Student: The target is a bacterial iron-binding zinc finger protein with a CDGSH-type domain: MDKTVVKCFKNGPYEIQGEVEITDANGKKVSKDGTGTYHLCRCGGSSKKPFCDGTHSRIQFKSE

The starting minibinder has 93 residues: MRELIERIYDLIAENFYSSRRFDILMAILDALIYAEEGDEDNREGAREFAATALRYDSEKARRALEIVDMVERGASREEIARRAEELAREVAQ

Computed backbone of the complex, before any changes:
């Protein structure tokens, strides 16, 4: 029984541990197959949305 | 050291599809911001990203952890920057 894990980094991104397909609002795929681990923006500031680009550290984003 | 921080942000933007590179680059970034600003949350973030990277590249992950240790013990900013730049270059090649 394999569950995909979403880890919430403290003060950082959501980390998806597992292979998933990620689409934009129009259903267009934006993820690459074979990545295996994905980091998604939680802070709202990424220039590569939906993916984290490290902005959470620049703006000192705080969340448990 | 801020110039180096900006270069690390650029590397992250170029490498966000590679979990191996992303985790190590984020650990370096958080360690440098910790050195600049002293925020304990950046120290914890650096350790958390490096711990994740141990799965993929234990040698580079341990080097990232060493940089965090250097900041904690008050090593010179020049030495910290030198080690960080070297690691980032090796990761991104």
């Amino acid at each position: 029984m394999d569950k995909t894990v979403v880890k919430c980094f403290k003060n950082g991104p959501y980390e998806i541990q597992g292979e998933v397909e990620i689409t934009d609002a129009n259903g267009k795929k934006v993820s690459k197959d074979g990545t295996g681990t994905y980091h998604l923006c939680r802070c709202g500031g990424s220039s590569k949305k939906p993916f984290c680009d490290g902005t959470h550290s620049r703006i000192q984003f705080k969340s448990e | 050291m801020r110039e180096l921080i900006e270069r690390i942000y650029d590397l992250i933007a170029e490498n966000f599809y590679s979990s191996r590179r992303f985790d190590i680059l984020m650990a370096i970034l958080d360690a440098l911001i910790y050195a600049e600003e002293g925020d304990e949350d950046n120290r914890e973030g650096a350790r958390e990203f490096a711990a994740t990277a141990l799965r993929y590249d234990s040698e580079k992950a341990r080097r990232a952890l060493e940089i965090v240790d250097m900041v904690e013990r008050g090593a010179s900013r020049e030495e910290i920057a030198r080690r960080a730049e070297e690691l980032a270059r090796e990761v991104a090649q």

Where do they meet?

Tutor: Every structure and binding outcome here comes from computation, not experiment. The binder's first helix lies against target D53, G54 and R58, and the following loop reaches target K32, K48 and F51. Helix 2 runs from target T37 and H39 to H56, S57 and Q60, while helix 3 covers target K7, F9 and P13.

Student: Binder G45, in helix 3, has no steady target contact. Which direction does binding move with G45E?

Tutor: It is predicted to stay flat. The glutamate rests on target F9 and hydrogen bonds to H56 and S57, without a net benefit. The parent sequence, our best so far, is unchanged.

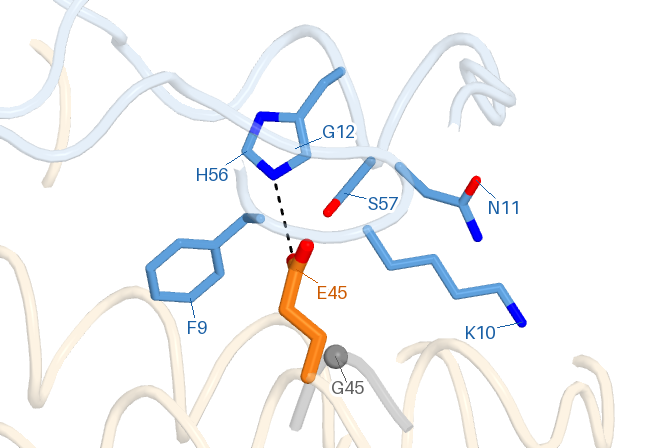
G45E is shown near target F9, H56 and S57, with the old residue gray, the new one orange and the target's residues blue. In every panel, a dashed line is a polar contact in that particular model; the description keeps to bonds found in a majority of the models.

Student: Binder Y17, in the loop, leans on target K32. If I drop Y17S from the panel, do I miss a better binder?

Tutor: No, predicted binding is about the same. Serine only grazes target T35, so the tyrosine's contact seems to add little in this design.

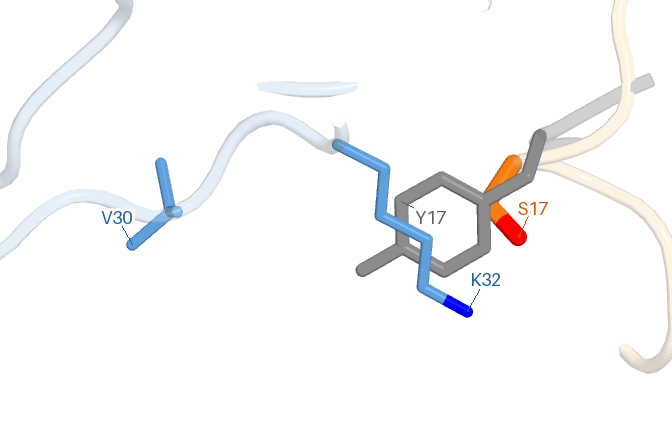
Y17S is shown with target V30 and K32.

Student: In helix 2, F22 sits against target H39 and C52. Where does F22N stand relative to the parent sequence?

Tutor: Level with it, as modelled. Asparagine has no lasting contact, but binder M26 shifts from target G54 to C52, one of several adjustments that may compensate.

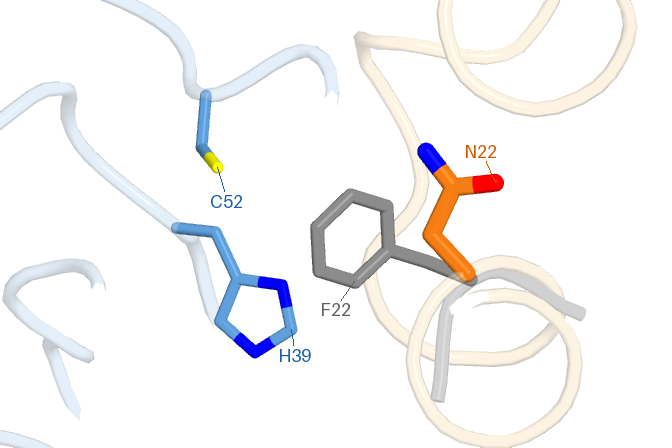
F22N is shown with target H39 and C52.

Student: S19, in the same helix, touches target T37 and hydrogen bonds to its backbone. What would you expect from S19H?

Tutor: Expect roughly unchanged binding. Histidine still touches T37 but lacks the hydrogen bond, suggesting that bond is dispensable.

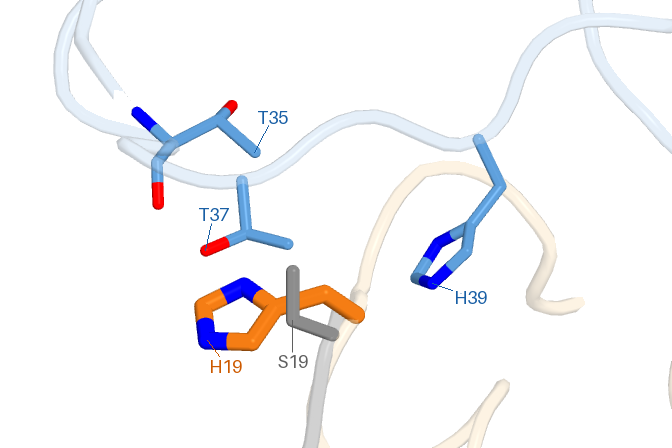
S19H is shown with target T35, T37 and H39.

Student: Back at the loop, which way does binding move when Y17A removes the ring lying on target K32?

Tutor: Neither way, by prediction. Alanine just brushes target T35, much as serine does.

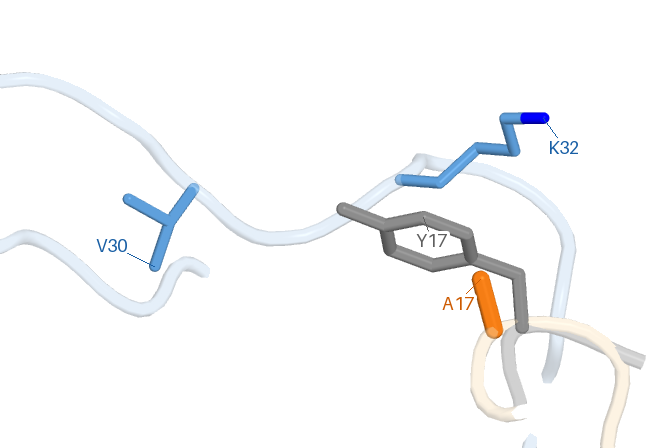
Y17A is shown with target V30 and K32.

Student: D30, in helix 2, hydrogen bonds to target S57. Would skipping D30N mean missing a better binder?

Tutor: No, predicted binding declines. This design cannot be placed reliably on the target, so its contacts are unknown. Perhaps a charged carboxylate accepts the bond from S57 better than a neutral amide does.

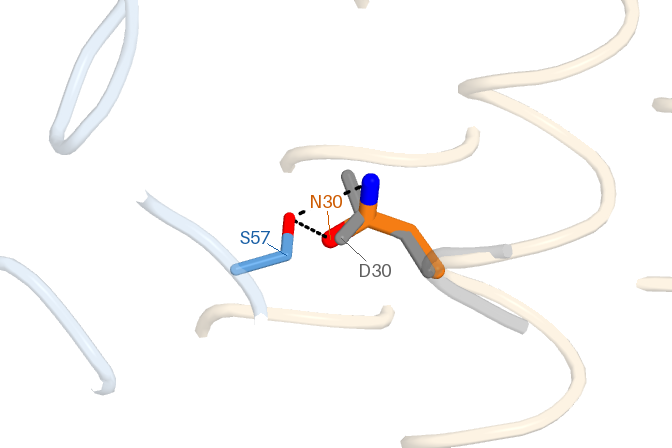
D30N is shown with target S57.

Student: E48, in helix 3, touches target F9 and forms a salt bridge with K7. Where does E48R stand?

Tutor: Level with the parent sequence in the predictions. Arginine keeps the F9 contact and gives up the bridge, so that charge pair appears to matter little.

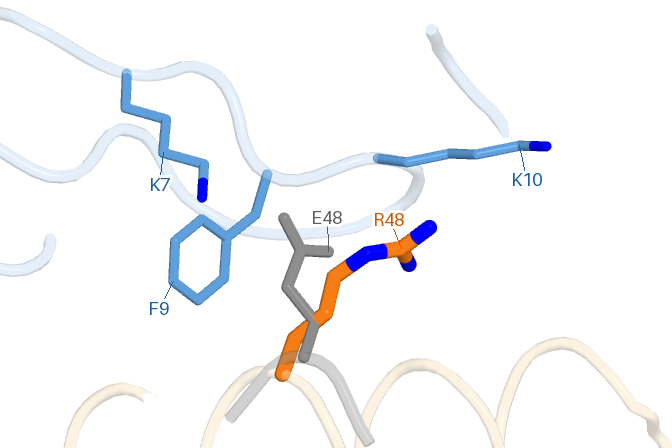
E48R is shown with target K7, F9 and K10.

Student: E44, a turn earlier, has no stable partner on the target. What should I expect from E44N?

Tutor: Expect similar binding. Asparagine finds no partner either. Binder T52 gains a hydrogen bond to target E15 and binder E48 loses its packing against target K7, with no evident net effect.

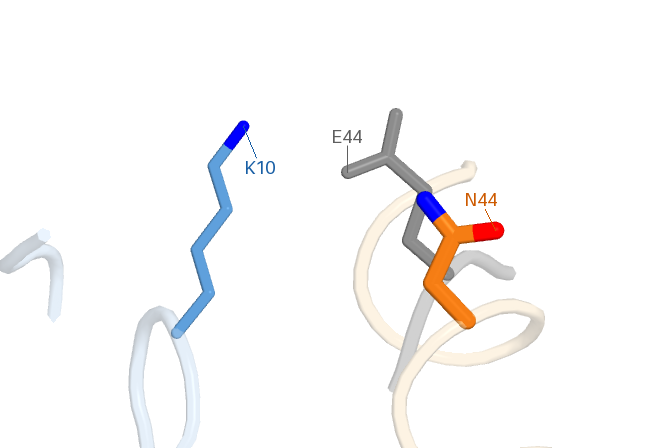
E44N is shown with target K10.

Student: Binder D39, in a loop, forms a salt bridge with target K62. Which direction does D39A take binding?

Tutor: Computed binding stays flat. The bridge goes, as does the hydrogen bond from binder E37 to target Q60, so neither looks essential.

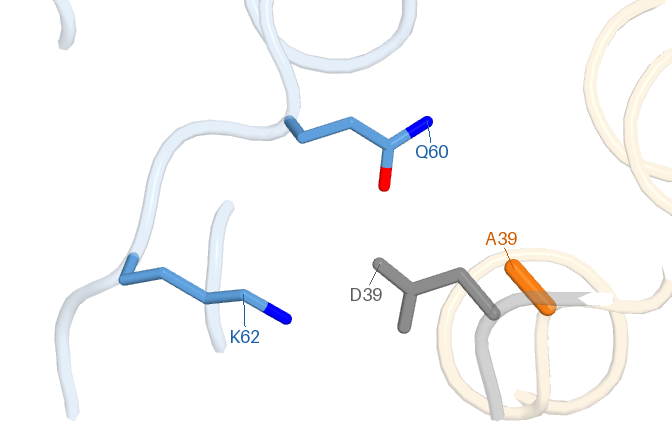
D39A is shown with target Q60 and K62.

Student: E37Y replaces that helix 2 partner of target Q60. Would I lose a better binder by leaving it out?

Tutor: No, it is predicted to bind about the same. Tyrosine makes no steady contact, again suggesting that the bond to Q60 is optional.

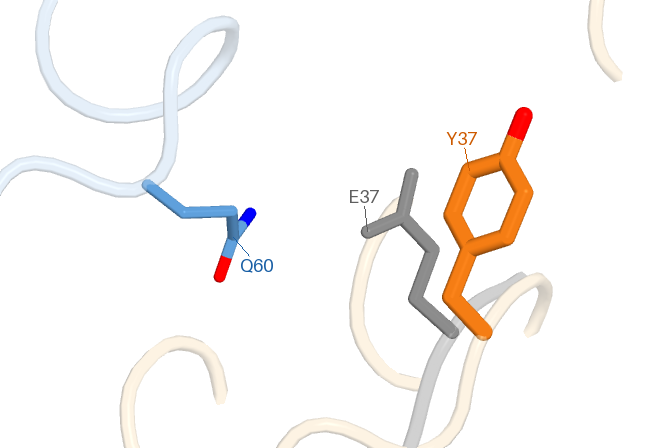
E37Y is shown with target Q60.

Student: F16, in the loop after helix 1, lies against target K48 and F51. Where does F16V stand?

Tutor: Far ahead in predicted binding, and it becomes the parent sequence. Valine keeps the F51 contact, while neighbouring binder Y17 gains target S31 and Y38. The smaller hydrophobic side chain probably lets the tyrosine settle more closely onto the target.

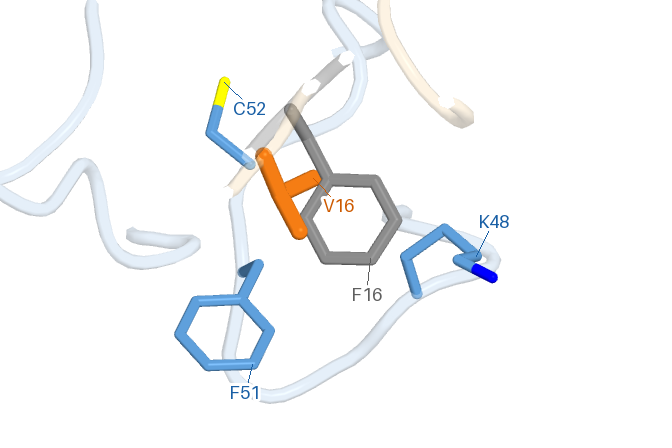
F16V is shown with target K48, F51 and C52.

Student: Y17 now touches target S31, K32, T35, Y38 and F51, and hydrogen bonds to the V30 backbone. What would you expect from Y17S here?

Tutor: Expect weaker binding, so tyrosine stays. Serine barely reaches target T35, and new contacts from binder V16 and F49 do not make up the loss. A replacement tolerated beside F16 is costly beside V16, probably because the ring now does more.

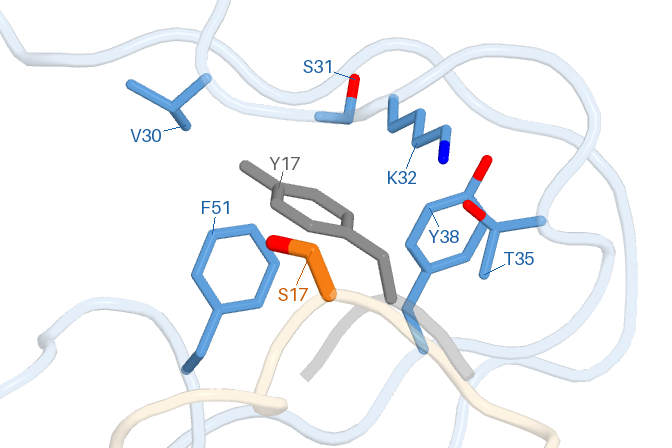
Y17S is shown with target V30, S31, K32, T35, Y38 and F51.

Student: D23, in helix 2, hydrogen bonds to target H39 and sits near E15. Which direction does binding move with D23K?

Tutor: Upward, by prediction, so D23K joins F16V in the parent sequence. Lysine still bonds to target H39, also packs against it, and forms a salt bridge with E15. Turning repulsion between two acids into attraction likely outweighs a lost hydrogen bond from binder Y56 to target T37.

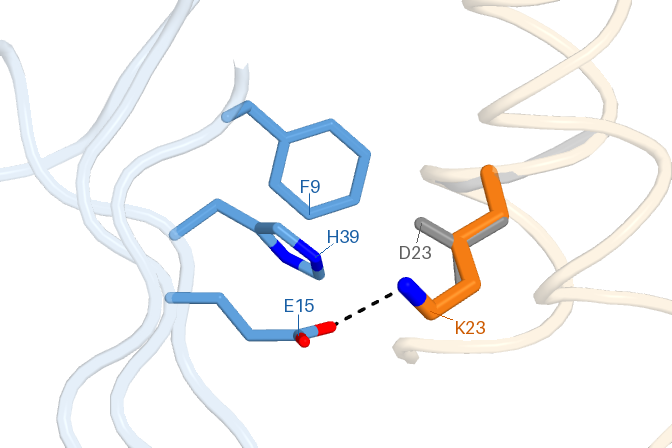
D23K is shown with target F9, E15 and H39.

Student: F49, in helix 3, rests on target F9 and P13. If I drop F49V, am I missing a better binder?

Tutor: No, predicted binding falls sharply. Valine holds neither contact, and binder N42 loses its bond to target Q60. It is hydrophobic too, but apparently too short to reach this patch.

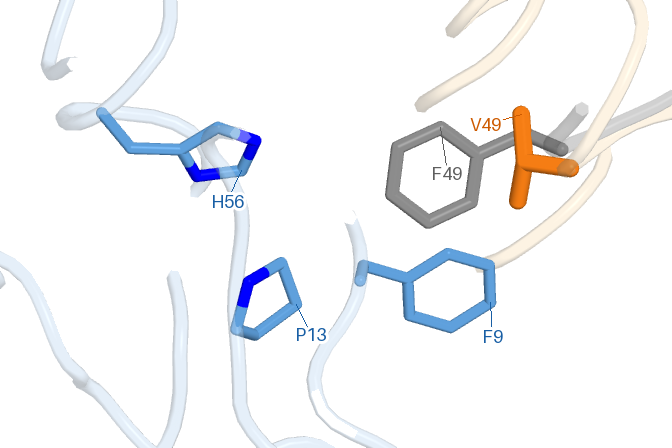
F49V is shown with target F9, P13 and H56.

Student: M26, in helix 2, fits against target G54 and H56. Where does M26R stand relative to the parent sequence?

Tutor: Far behind in the predictions, with no dependable bound structure to inspect. Burying a charge where a flexible, nonpolar side chain fits is a plausible cause.

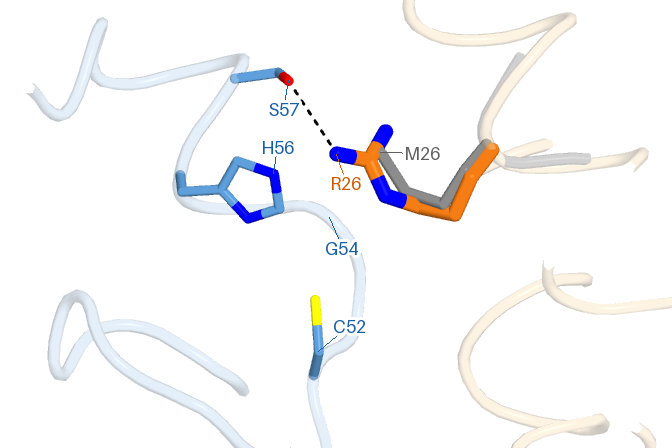
M26R is shown with target C52, G54, H56 and S57.

Student: With binder V16 and K23 in place, Y17 bonds to the target's V30 backbone and touches S31, K32, Y38 and F51. What should I expect from Y17S now?

Tutor: Expect much weaker binding. Serine keeps only target K32, presumably lacking the length for the backbone bond and the surface for the aromatic contacts.

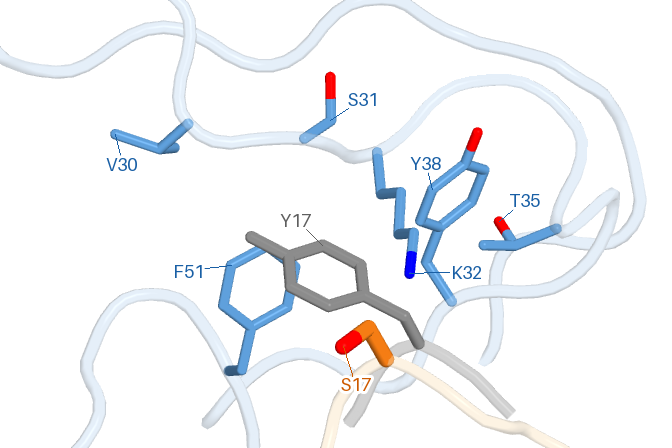
Y17S is shown with target V30, S31, K32, T35, Y38 and F51.

Student: R83, in helix 5, has no steady target contact. Which way does R83K move binding?

Tutor: Nowhere, as modelled. Lysine keeps the charge and likewise stays off the target, so the parent sequence stands.

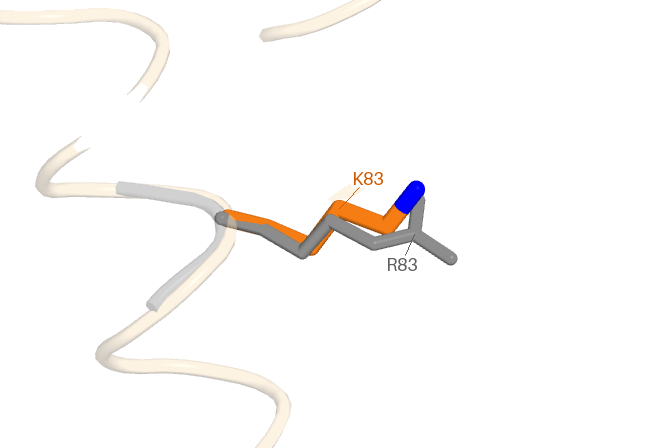
R83K is shown with no target residue close enough to draw.

Student: Which design is best overall?

Tutor: The one carrying F16V and D23K, which has a confidently modelled interface and is predicted to bind far better than the start: MRELIERIYDLIAENVYSSRRFKILMAILDALIYAEEGDEDNREGAREFAATALRYDSEKARRALEIVDMVERGASREEIARRAEELAREVAQ

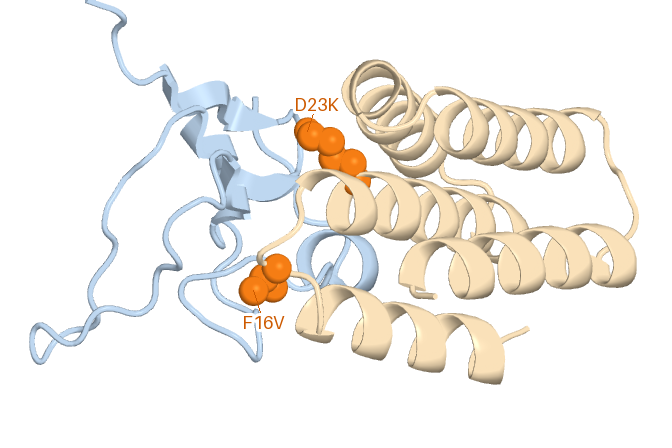
The final complex is shown with the target pale blue, the binder pale orange and the F16V and D23K side chains as orange spheres.

Student: So what does this target want from a binder?

Tutor: In the binder's loop, the predictions favor a compact hydrophobic valine at 16 against target F51, paired with tyrosine at 17 to reach target Y38 and the V30 backbone. In helix 2, they favor a positive lysine at 23 facing target E15, a nonpolar methionine at 26 against target G54 and H56, and aspartate at 30 bonding to target S57. In helix 3, they favor a large aromatic at 49 over target F9 and P13.

Binder positions 19, 22, 37, 39, 44, 45, 48 and 83 tolerate the replacements tried, though Y17 shows that tolerance can depend on a neighbour. The predictions argue against an acid at 23, arginine at 26, a neutral amide at 30, a short side chain at 49, and losing the ring at 17 once valine sits beside it.